# Nanobody design against a bacterial adrenodoxin-like protein

The site on this adrenodoxin-like protein posed a mixed chemical problem. A loop rich in glycine and cysteine, with one phenylalanine, lay among many acidic side chains, so a binder had to fit against exposed backbone and nonpolar surface while accommodating negative charge nearby. All structures here were computed, and every effect on binding is a prediction drawn from them, not a measurement.

Target sequence: MPKVTFQPSGKVVEVETDTSVLEAALENDIHLEHACGGFAACTTCHVLVEAGSENLSEIEEDEEDMLDTVEGGTLRSRLGCQARIQDDVIVTIPMTPY

Starting nanobody (VHH) sequence: QVQLQESGGGLVQAGGSLRLSCAASERDAKILLMGWFRQGPGKEREFAAAIIVKVGTTYYADSVKGRFTISRDNDKNTVYLQMNSLKPDDTAVYYCAALVLRYDYYRGRDVHETYWGQGTQVTVSS

Predicted structure:
Amino acid sequence: MPKVTFQPSGKVVEVETDTSVLEAALENDIHLEHACGGFAACTTCHVLVEAGSENLSEIEEDEEDMLDTVEGGTLRSRLGCQARIQDDVIVTIPMTPY
Amino acid sequence: QVQLQESGGGLVQAGGSLRLSCAASERDAKILLMGWFRQGPGKEREFAAAIIVKVGTTYYADSVKGRFTISRDNDKNTVYLQMNSLKPDDTAVYYCAALVLRYDYYRGRDVHETYWGQGTQVTVSS
């Protein structure tokens, strides 16, 4: 089963393939903001991929468009509700400024 | 294409309860997530509750946690929102939502798509 490492906490969880990063967090009591509840309508579930970006589902145009609105977004940025886990990955949950 | 039909809205006194229902009319669609949003007067639409269809895990916005319960009838693609201890601030149009995995023939692969109901009015009087 794929392993997902959440930073900065260091927590490692095992999930079924095609589980979203948000679902993995919710199922394992890891806090990840999700103002739109995972329905792809906000950017609060933003995470940074530290390793294993090739092990996440392909980014779609809708996700890219939303990420363009994120202050401080990078090439490592994904939306946790849309990034589906195919194999091992390490992600950072950004500290919410303010 | 998925069609969502809400029911159960109405007028209720503060402290009362209502139960909303949402039925999905398309059985061939793979529904990944179902949930409820609400939009109060002069406010933006906000998330209230969701259920992960595959595993049955539920989660809620902080403003409704402990008062609202989402559940699903596995045989009918129907979700319910039990709303207890209602407050005037819960007055809103409540929208059902479904996140669906749909095959995109043009792209030759599955894509995620969110479908919305028409909404049902809930009014909580003081």
């Amino acid at each position: 089963m794929p392993k997902v490492t959440f930073q900065p906490s260091g927590k490692v969880v095992e999930v079924e393939t095609d589980t979203s990063v948000l679902e993995a967090a919710l199922e394992n009591d890891i806090h990840l903001e999700h103002a739109c509840g995972g329905f792809a309508a906000c950017t609060t579930c933003h995470v940074l991929v530290e390793a294993g970006s090739e092990n996440l589902s392909e980014i779609e145009e809708d996700e890219e468009d939303m990420l363009d609105t994120v202050e401080g977004g990078t090439l490592r940025s994904r939306l946790g509700c849309q990034a589906r886990i195919q194999d091992d990955v390490i992600v950072t949950i950004p500290m919410t400024p303010y | 294409q998925v069609q969502l039909q809400e029911s159960g809205g109405g007028l209720v006194q503060a402290g009362g309860s209502l139960r909303l229902s949402c039925a999905a009319s398309e059985r061939d669609a793979k529904i990944l997530l179902m949930g409820w949003f609400r939009q109060g007067p002069g406010k933006e639409r906000e998330f209230a509750a969701a259920i992960i269809v595959k595993v049955g895990t539920t989660y809620y916005a902080d403003s409704v946690k402990g008062r609202f319960t989402i559940s699903r009838d596995n045989d009918k693609n129907t979700v319910y929102l039990q709303m207890n201890s209602l407050k005037p601030d819960d007055t809103a149009v409540y929208y059902c939502a479904a996140l669906v995995l749909r095959y995109d023939y043009y792209r030759g692969r599955d894509v995620h798509e969110t479908y919305w109901g028409q909404g049902t009015q809930v009014t909580v009087s003081s």

Residues are numbered sequentially along each chain, not by an antibody scheme. Each variant was made from the running best, initially the starting design.

1. In comparison to the running best, the binder carrying L33Q and G35V showed a predicted loss of affinity. In CDR1, Leu33 had rested against the target's Gly38 and Phe39, while Gly35 only grazed Phe39. The variant had no reliable pose. Added polarity or crowding beside the ring could have been responsible, and both mutations were dropped.

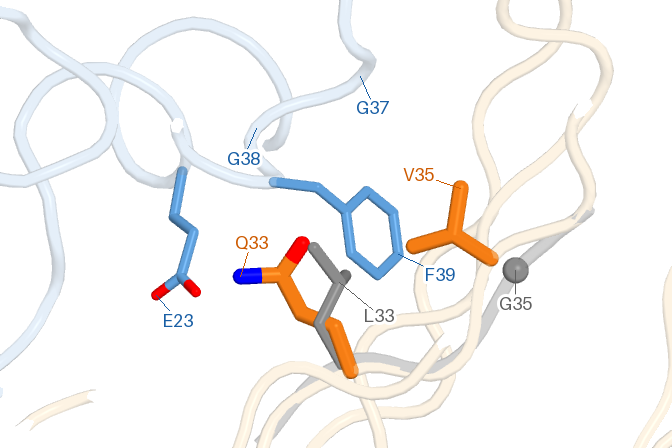
L33Q and G35V near target Gly37, Gly38 and Phe39, with old side chains in gray, new ones in orange and target residues in blue, as in all close-ups. Throughout, dashed lines are the polar contacts of just the one model drawn; the description keeps to bonds found in a majority of the models.

2. Following Y59N, the complex showed greatly improved predicted binding. Tyr59 in CDR2 had contacted the target's Leu26, His34 and Gly37 and hydrogen-bonded to the Gly37 backbone. Asn59 kept only the packing against His34 and Gly37. However, the binder's Phe47 now reached target Ala35, and its Lys54 gained contact with Glu23 and a salt bridge to Glu27, although its Phe37 left Cys36. Removing the ring probably let the surfaces settle together more favorably. This became the running best.

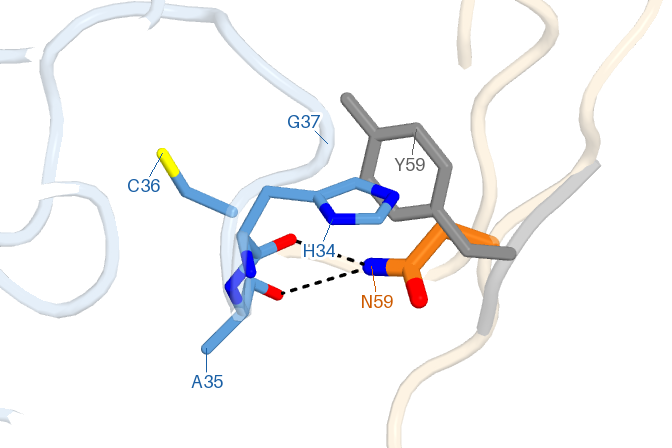
Y59N beside target His34, Ala35, Cys36 and Gly37.

3. The next mutation was R109F, and modelled binding worsened. Arg109 in CDR3 had both lain against the target's Glu58 and formed a salt bridge with it. Phenylalanine preserved the contact but could not pair with the carboxylate, which suggested that the charge mattered. Arg109 was retained.

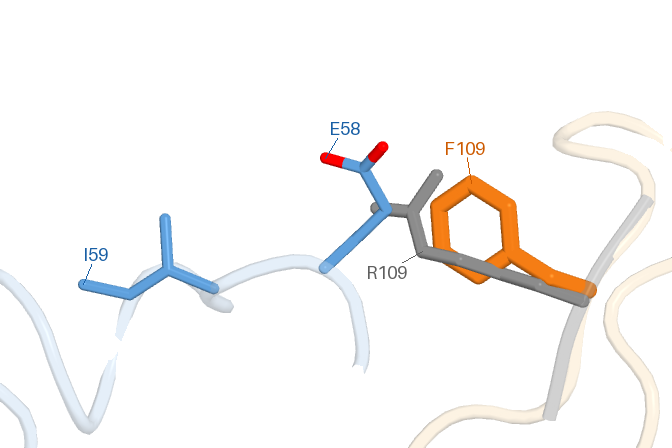
R109F beside target Glu58 and Ile59.

4. Relative to the running best, the binder carrying G35E and R109K showed a large loss of computed affinity. No dependable pose emerged. Lysine preserved the positive charge that had paired with the target's Glu58, whereas glutamate put bulk and negative charge beside its Phe39. The latter seemed the harsher change, but this variant could not separate them. Neither was kept.

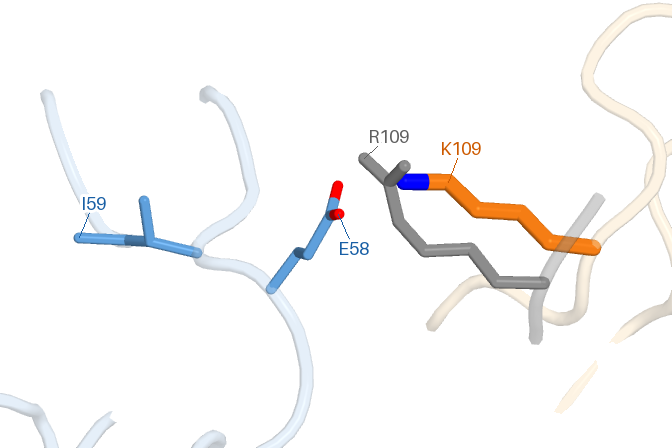
R109K beside target Glu58 and Ile59.

5. After A50W, the complex showed severely impaired predicted binding. Ala50 in CDR2 had fitted against the target's Gly37 and Phe39, and with tryptophan the binder could not be placed with confidence. A methyl group that already reaches the target leaves little space, so the indole probably obstructed the loop. Ala50 stayed.

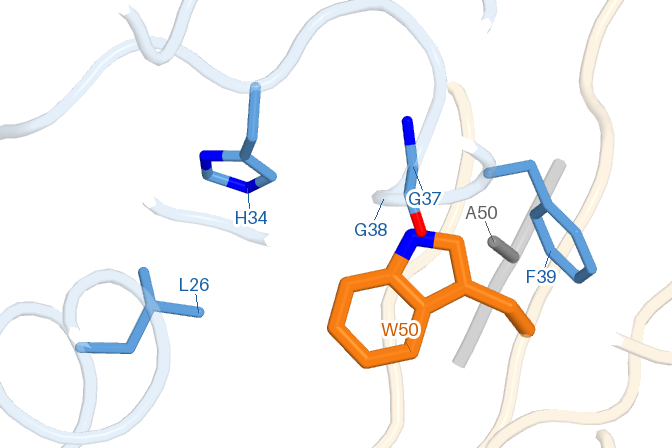
A50W among target Leu26, His34, Gly37, Gly38 and Phe39.

6. With I52M, modelled binding weakened. Ile52 in CDR2 had only brushed the target's Leu22, Glu23, Leu26 and Gly37. The longer methionine packed against the first three, while the binder's Lys54 lost its contact with Glu23. The extra packing may not have repaid that disturbance or the cost of ordering a flexible side chain, and the mutation was dropped.

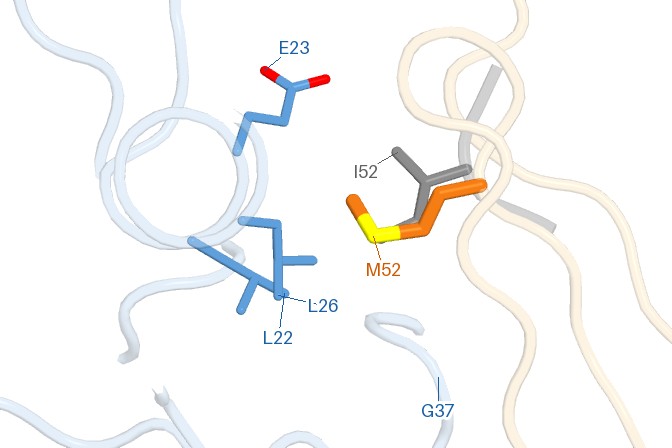
I52M near target Leu22, Glu23, Leu26 and Gly37.

7. Compared with the running best, the binder carrying G35Q showed a steep loss of predicted affinity. Its pose was uncertain. This variant changed position 35 alone and added no charge, so the result pointed toward a lack of room. The binder's Gly35, despite scarcely contacting the target's Phe39, probably left space for that ring, and it was retained.

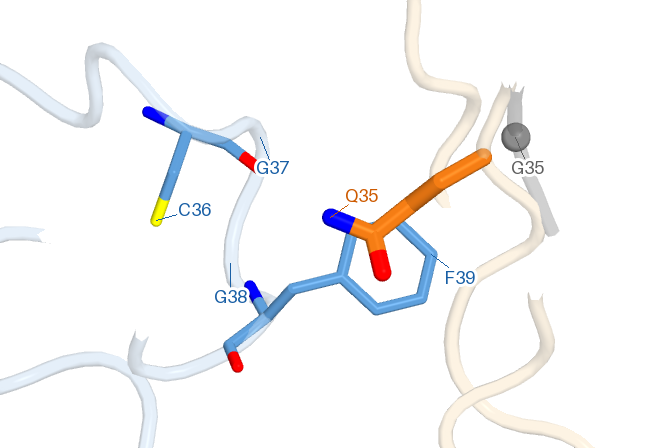
G35Q near target Cys36, Gly37, Gly38 and Phe39.

8. Following N59F and R109Y, the complex showed greatly impaired computed binding. There was no trustworthy pose from which to read new contacts. One mutation returned a ring to the position facing the target's His34 and Gly37, and the other removed the charge that had paired with its Glu58. Both resembled residues disfavored earlier, so either could have contributed. Neither was carried forward.

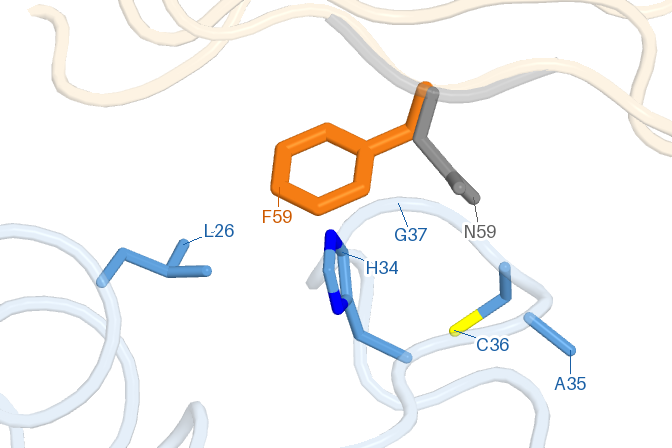
N59F near target Leu26, His34, Ala35, Cys36 and Gly37.

9. The next mutation was L32G, and predicted binding worsened sharply. Leu32 in CDR1 had leaned on the target's Arg84, whereas glycine merely skimmed Glu23. The binder's Lys54 lost its salt bridge to Glu16, and its His112 lost its hydrogen bonds to Glu60. New contacts from binder Leu33, Lys54 and Leu101 to target Gly37, Thr19 and Asp18, respectively, did not compensate. Such scattered changes suggested that leucine helped to position the binding loops, and it was kept.

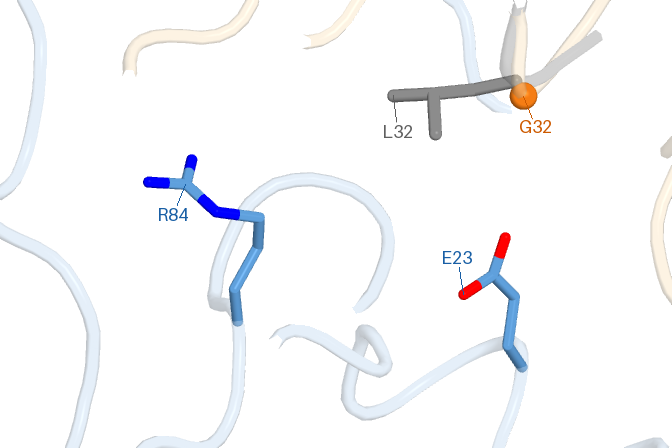
L32G with target Glu23 and Arg84.

10. Against the running best, the binder carrying N59Y and H112Y showed a large loss of modelled affinity. Tyr59 regained its original contacts, and those that binder Phe47 and Lys54 had gained in variant 2 disappeared. His112 in CDR3 had hydrogen-bonded to the target's Glu60 and Arg84 and touched Gln82. Tyr112 instead bonded to Asp18 and lay against Ser57 and Arg84, while the binder's Arg109 gained a salt bridge to Glu60. Reversing Y59N probably explained part of the loss, and both mutations were dropped.

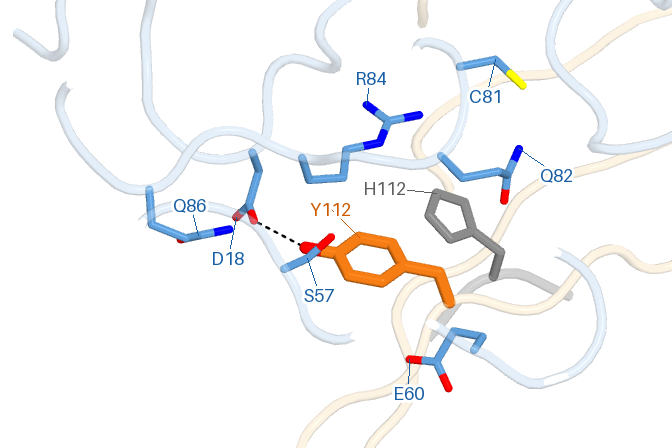
H112Y among target Asp18, Ser57, Glu60, Gln82 and Arg84.

11. After V55A and R109K, the complex showed much poorer predicted binding. Val55 in CDR2 had covered the target's Leu26 and Glu27, but alanine hardly reached Glu27, and the binder's Lys54 lost contact with Glu23. Lys109 preserved the packing and salt bridge at target Glu58. The contacts therefore pointed toward lost packing on the helix, although a cost from lysine could not be excluded. Neither mutation was kept.

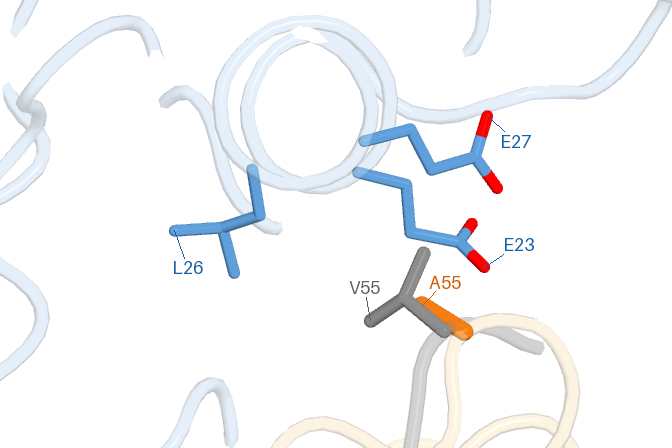
V55A beside target Glu23, Leu26 and Glu27.

12. With K30R and H112Y, computed binding worsened. Lys30 in CDR1 had lacked a steady partner, and arginine formed a salt bridge with the target's Asp18. Tyr112 kept most of the histidine's contacts and added a hydrogen bond to the target's Gln82 backbone, but lost the side-chain bond to Glu60. The binder's Lys54 traded its Glu16 salt bridge for a hydrogen bond to Thr19. With gains and losses so mixed, the contacts identified no single cause, and both mutations were dropped.

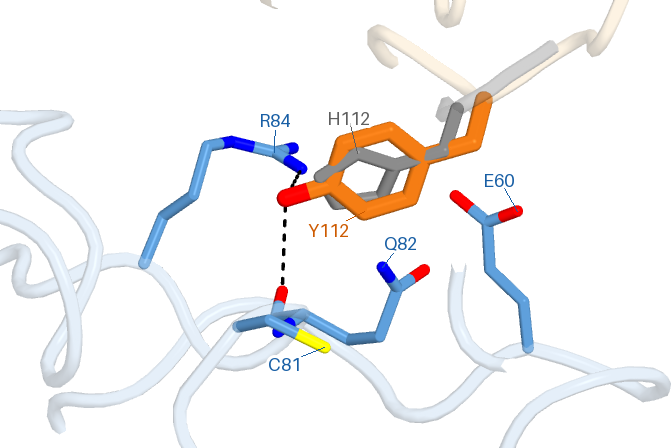
H112Y beside target Glu60, Cys81, Gln82 and Arg84.

13. In comparison to the running best, the binder carrying N59T showed a predicted gain in affinity. Thr59 preserved asparagine's packing against the target's His34 and Gly37, added contact with Ala35 and hydrogen-bonded to His34. Its compact side chain apparently supplied a well-placed hydroxyl without the bulk of a ring. This became the running best.

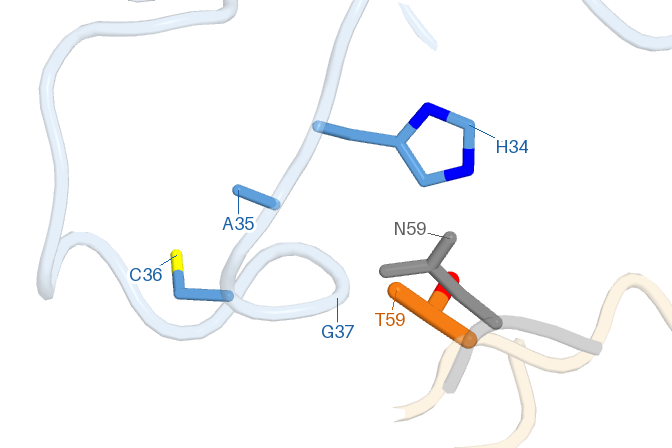
N59T beside target His34, Ala35, Cys36 and Gly37.

14. Following V111R, the complex showed essentially unchanged modelled binding. Like the valine at this CDR3 position, arginine lay against the target's Glu60, and it formed no salt bridge. The binder's Ala50 gained contact with Gly37, while its Leu32 lost contact with Arg84. Placing a positive charge near an acid was apparently not enough, and the running best stayed as it was.

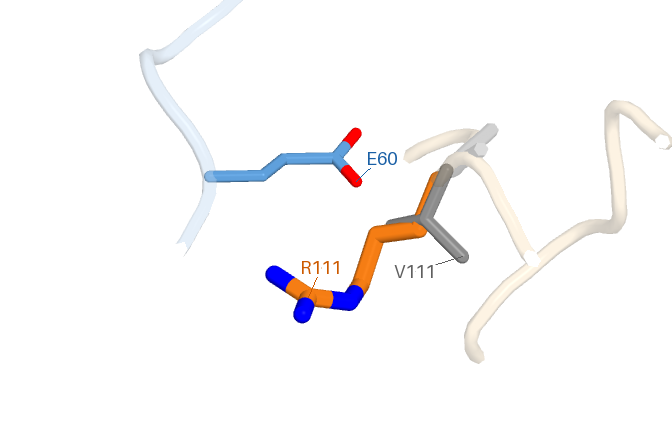
V111R beside target Glu60.

15. The next mutation was G35L, and predicted binding worsened greatly. The binder again had no reliable pose. Leucine would normally suit an aromatic neighbor such as the target's Phe39, yet it fared as poorly as glutamine. Size rather than polarity was thus the likelier limit at this position, and the binder kept Gly35.

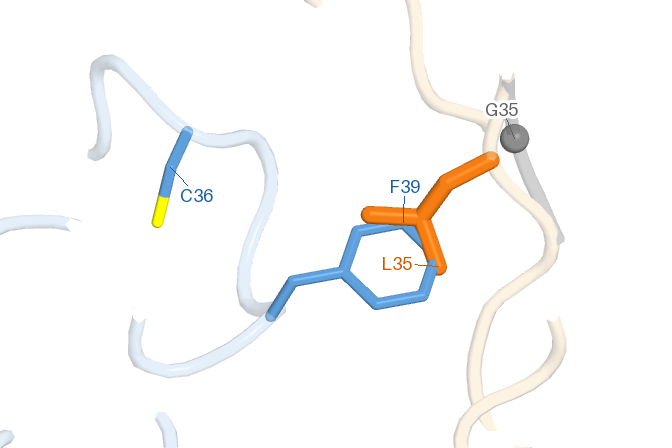
G35L near target Cys36 and Phe39.

16. Relative to the running best, the binder carrying L101R and V111R showed a gain in computed affinity. In CDR3, Arg101 kept leucine's contact with the target's Arg84, despite their like charges, and added packing and a salt bridge with Asp18. Arg111 now formed a salt bridge with target Glu60. Binder Phe37, Ala50 and Ile52 gained contacts with Ala41, Gly37 and Glu23, respectively, while binder Leu99 left Phe39 and His112 lost its backbone bond to Glu60. Because V111R alone had been neutral, the gain appeared to require L101R, either by itself or in cooperation with Arg111. Both entered the running best.

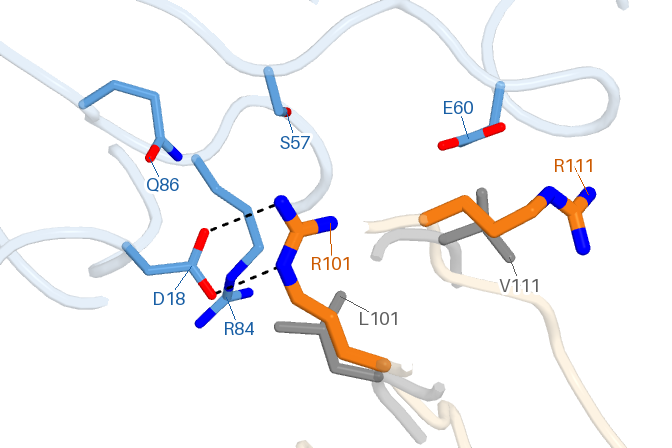
L101R and V111R near target Asp18, Ser57, Glu60, Arg84 and Gln86.

17. After A97V, the complex showed strongly impaired predicted binding. Both alanine and valine at the base of CDR3 contacted the target's Phe39. With valine, the binder's Leu33 gained contact with Gly37, but its Arg101 moved off Arg84 and its His112 no longer packed against Glu60. The two extra methyl groups may have crowded the ring and shifted CDR3. Ala97 was retained.

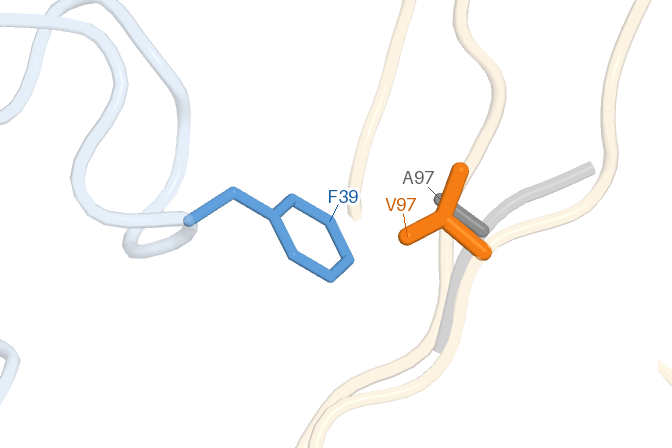
A97V beside target Phe39.

The best design overall was variant 16, which differed from the start by Y59T, L101R and V111R. It had a confidently modelled interface and was predicted to bind far better than the starting nanobody.

Final sequence: QVQLQESGGGLVQAGGSLRLSCAASERDAKILLMGWFRQGPGKEREFAAAIIVKVGTTTYADSVKGRFTISRDNDKNTVYLQMNSLKPDDTAVYYCAALVRRYDYYRGRDRHETYWGQGTQVTVSS

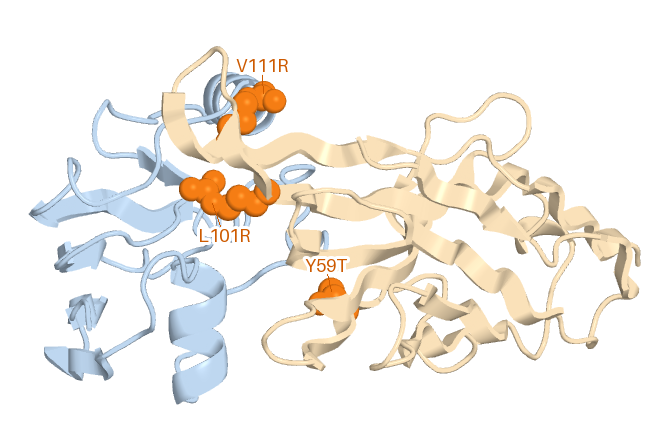
The whole final complex, with the target in pale blue, the binder in pale orange and side chains that differ from the start as orange spheres.

For this target, the predictions favored a close-fitting nonpolar pocket around Phe39 and its loop. The binder's Leu33, Phe37, Phe47 and Thr114 supplied packing, while Gly35, Ala50 and Ala97 were best left small. Binder position 59 favored a compact polar residue, especially threonine, against target His34 and Gly37. Along the target's helix, Ile52 and Val55 were preferred to the replacements tried, and binder Leu32 and His112 were worth preserving beside target Arg84.

Around that core, the predictions favored positive side chains that actually paired with the target's acids: Lys54 with Glu16 and Glu27, Arg101 with Asp18, Arg109 with Glu58 and Glu60, and Arg111 with Glu60. They argued against added bulk around Phe39, aromatic residues at binder positions 59 and 109, and trimming Leu32 or, less certainly, Val55. A new contact or salt bridge was no guarantee of better predicted binding when neighboring interactions were lost.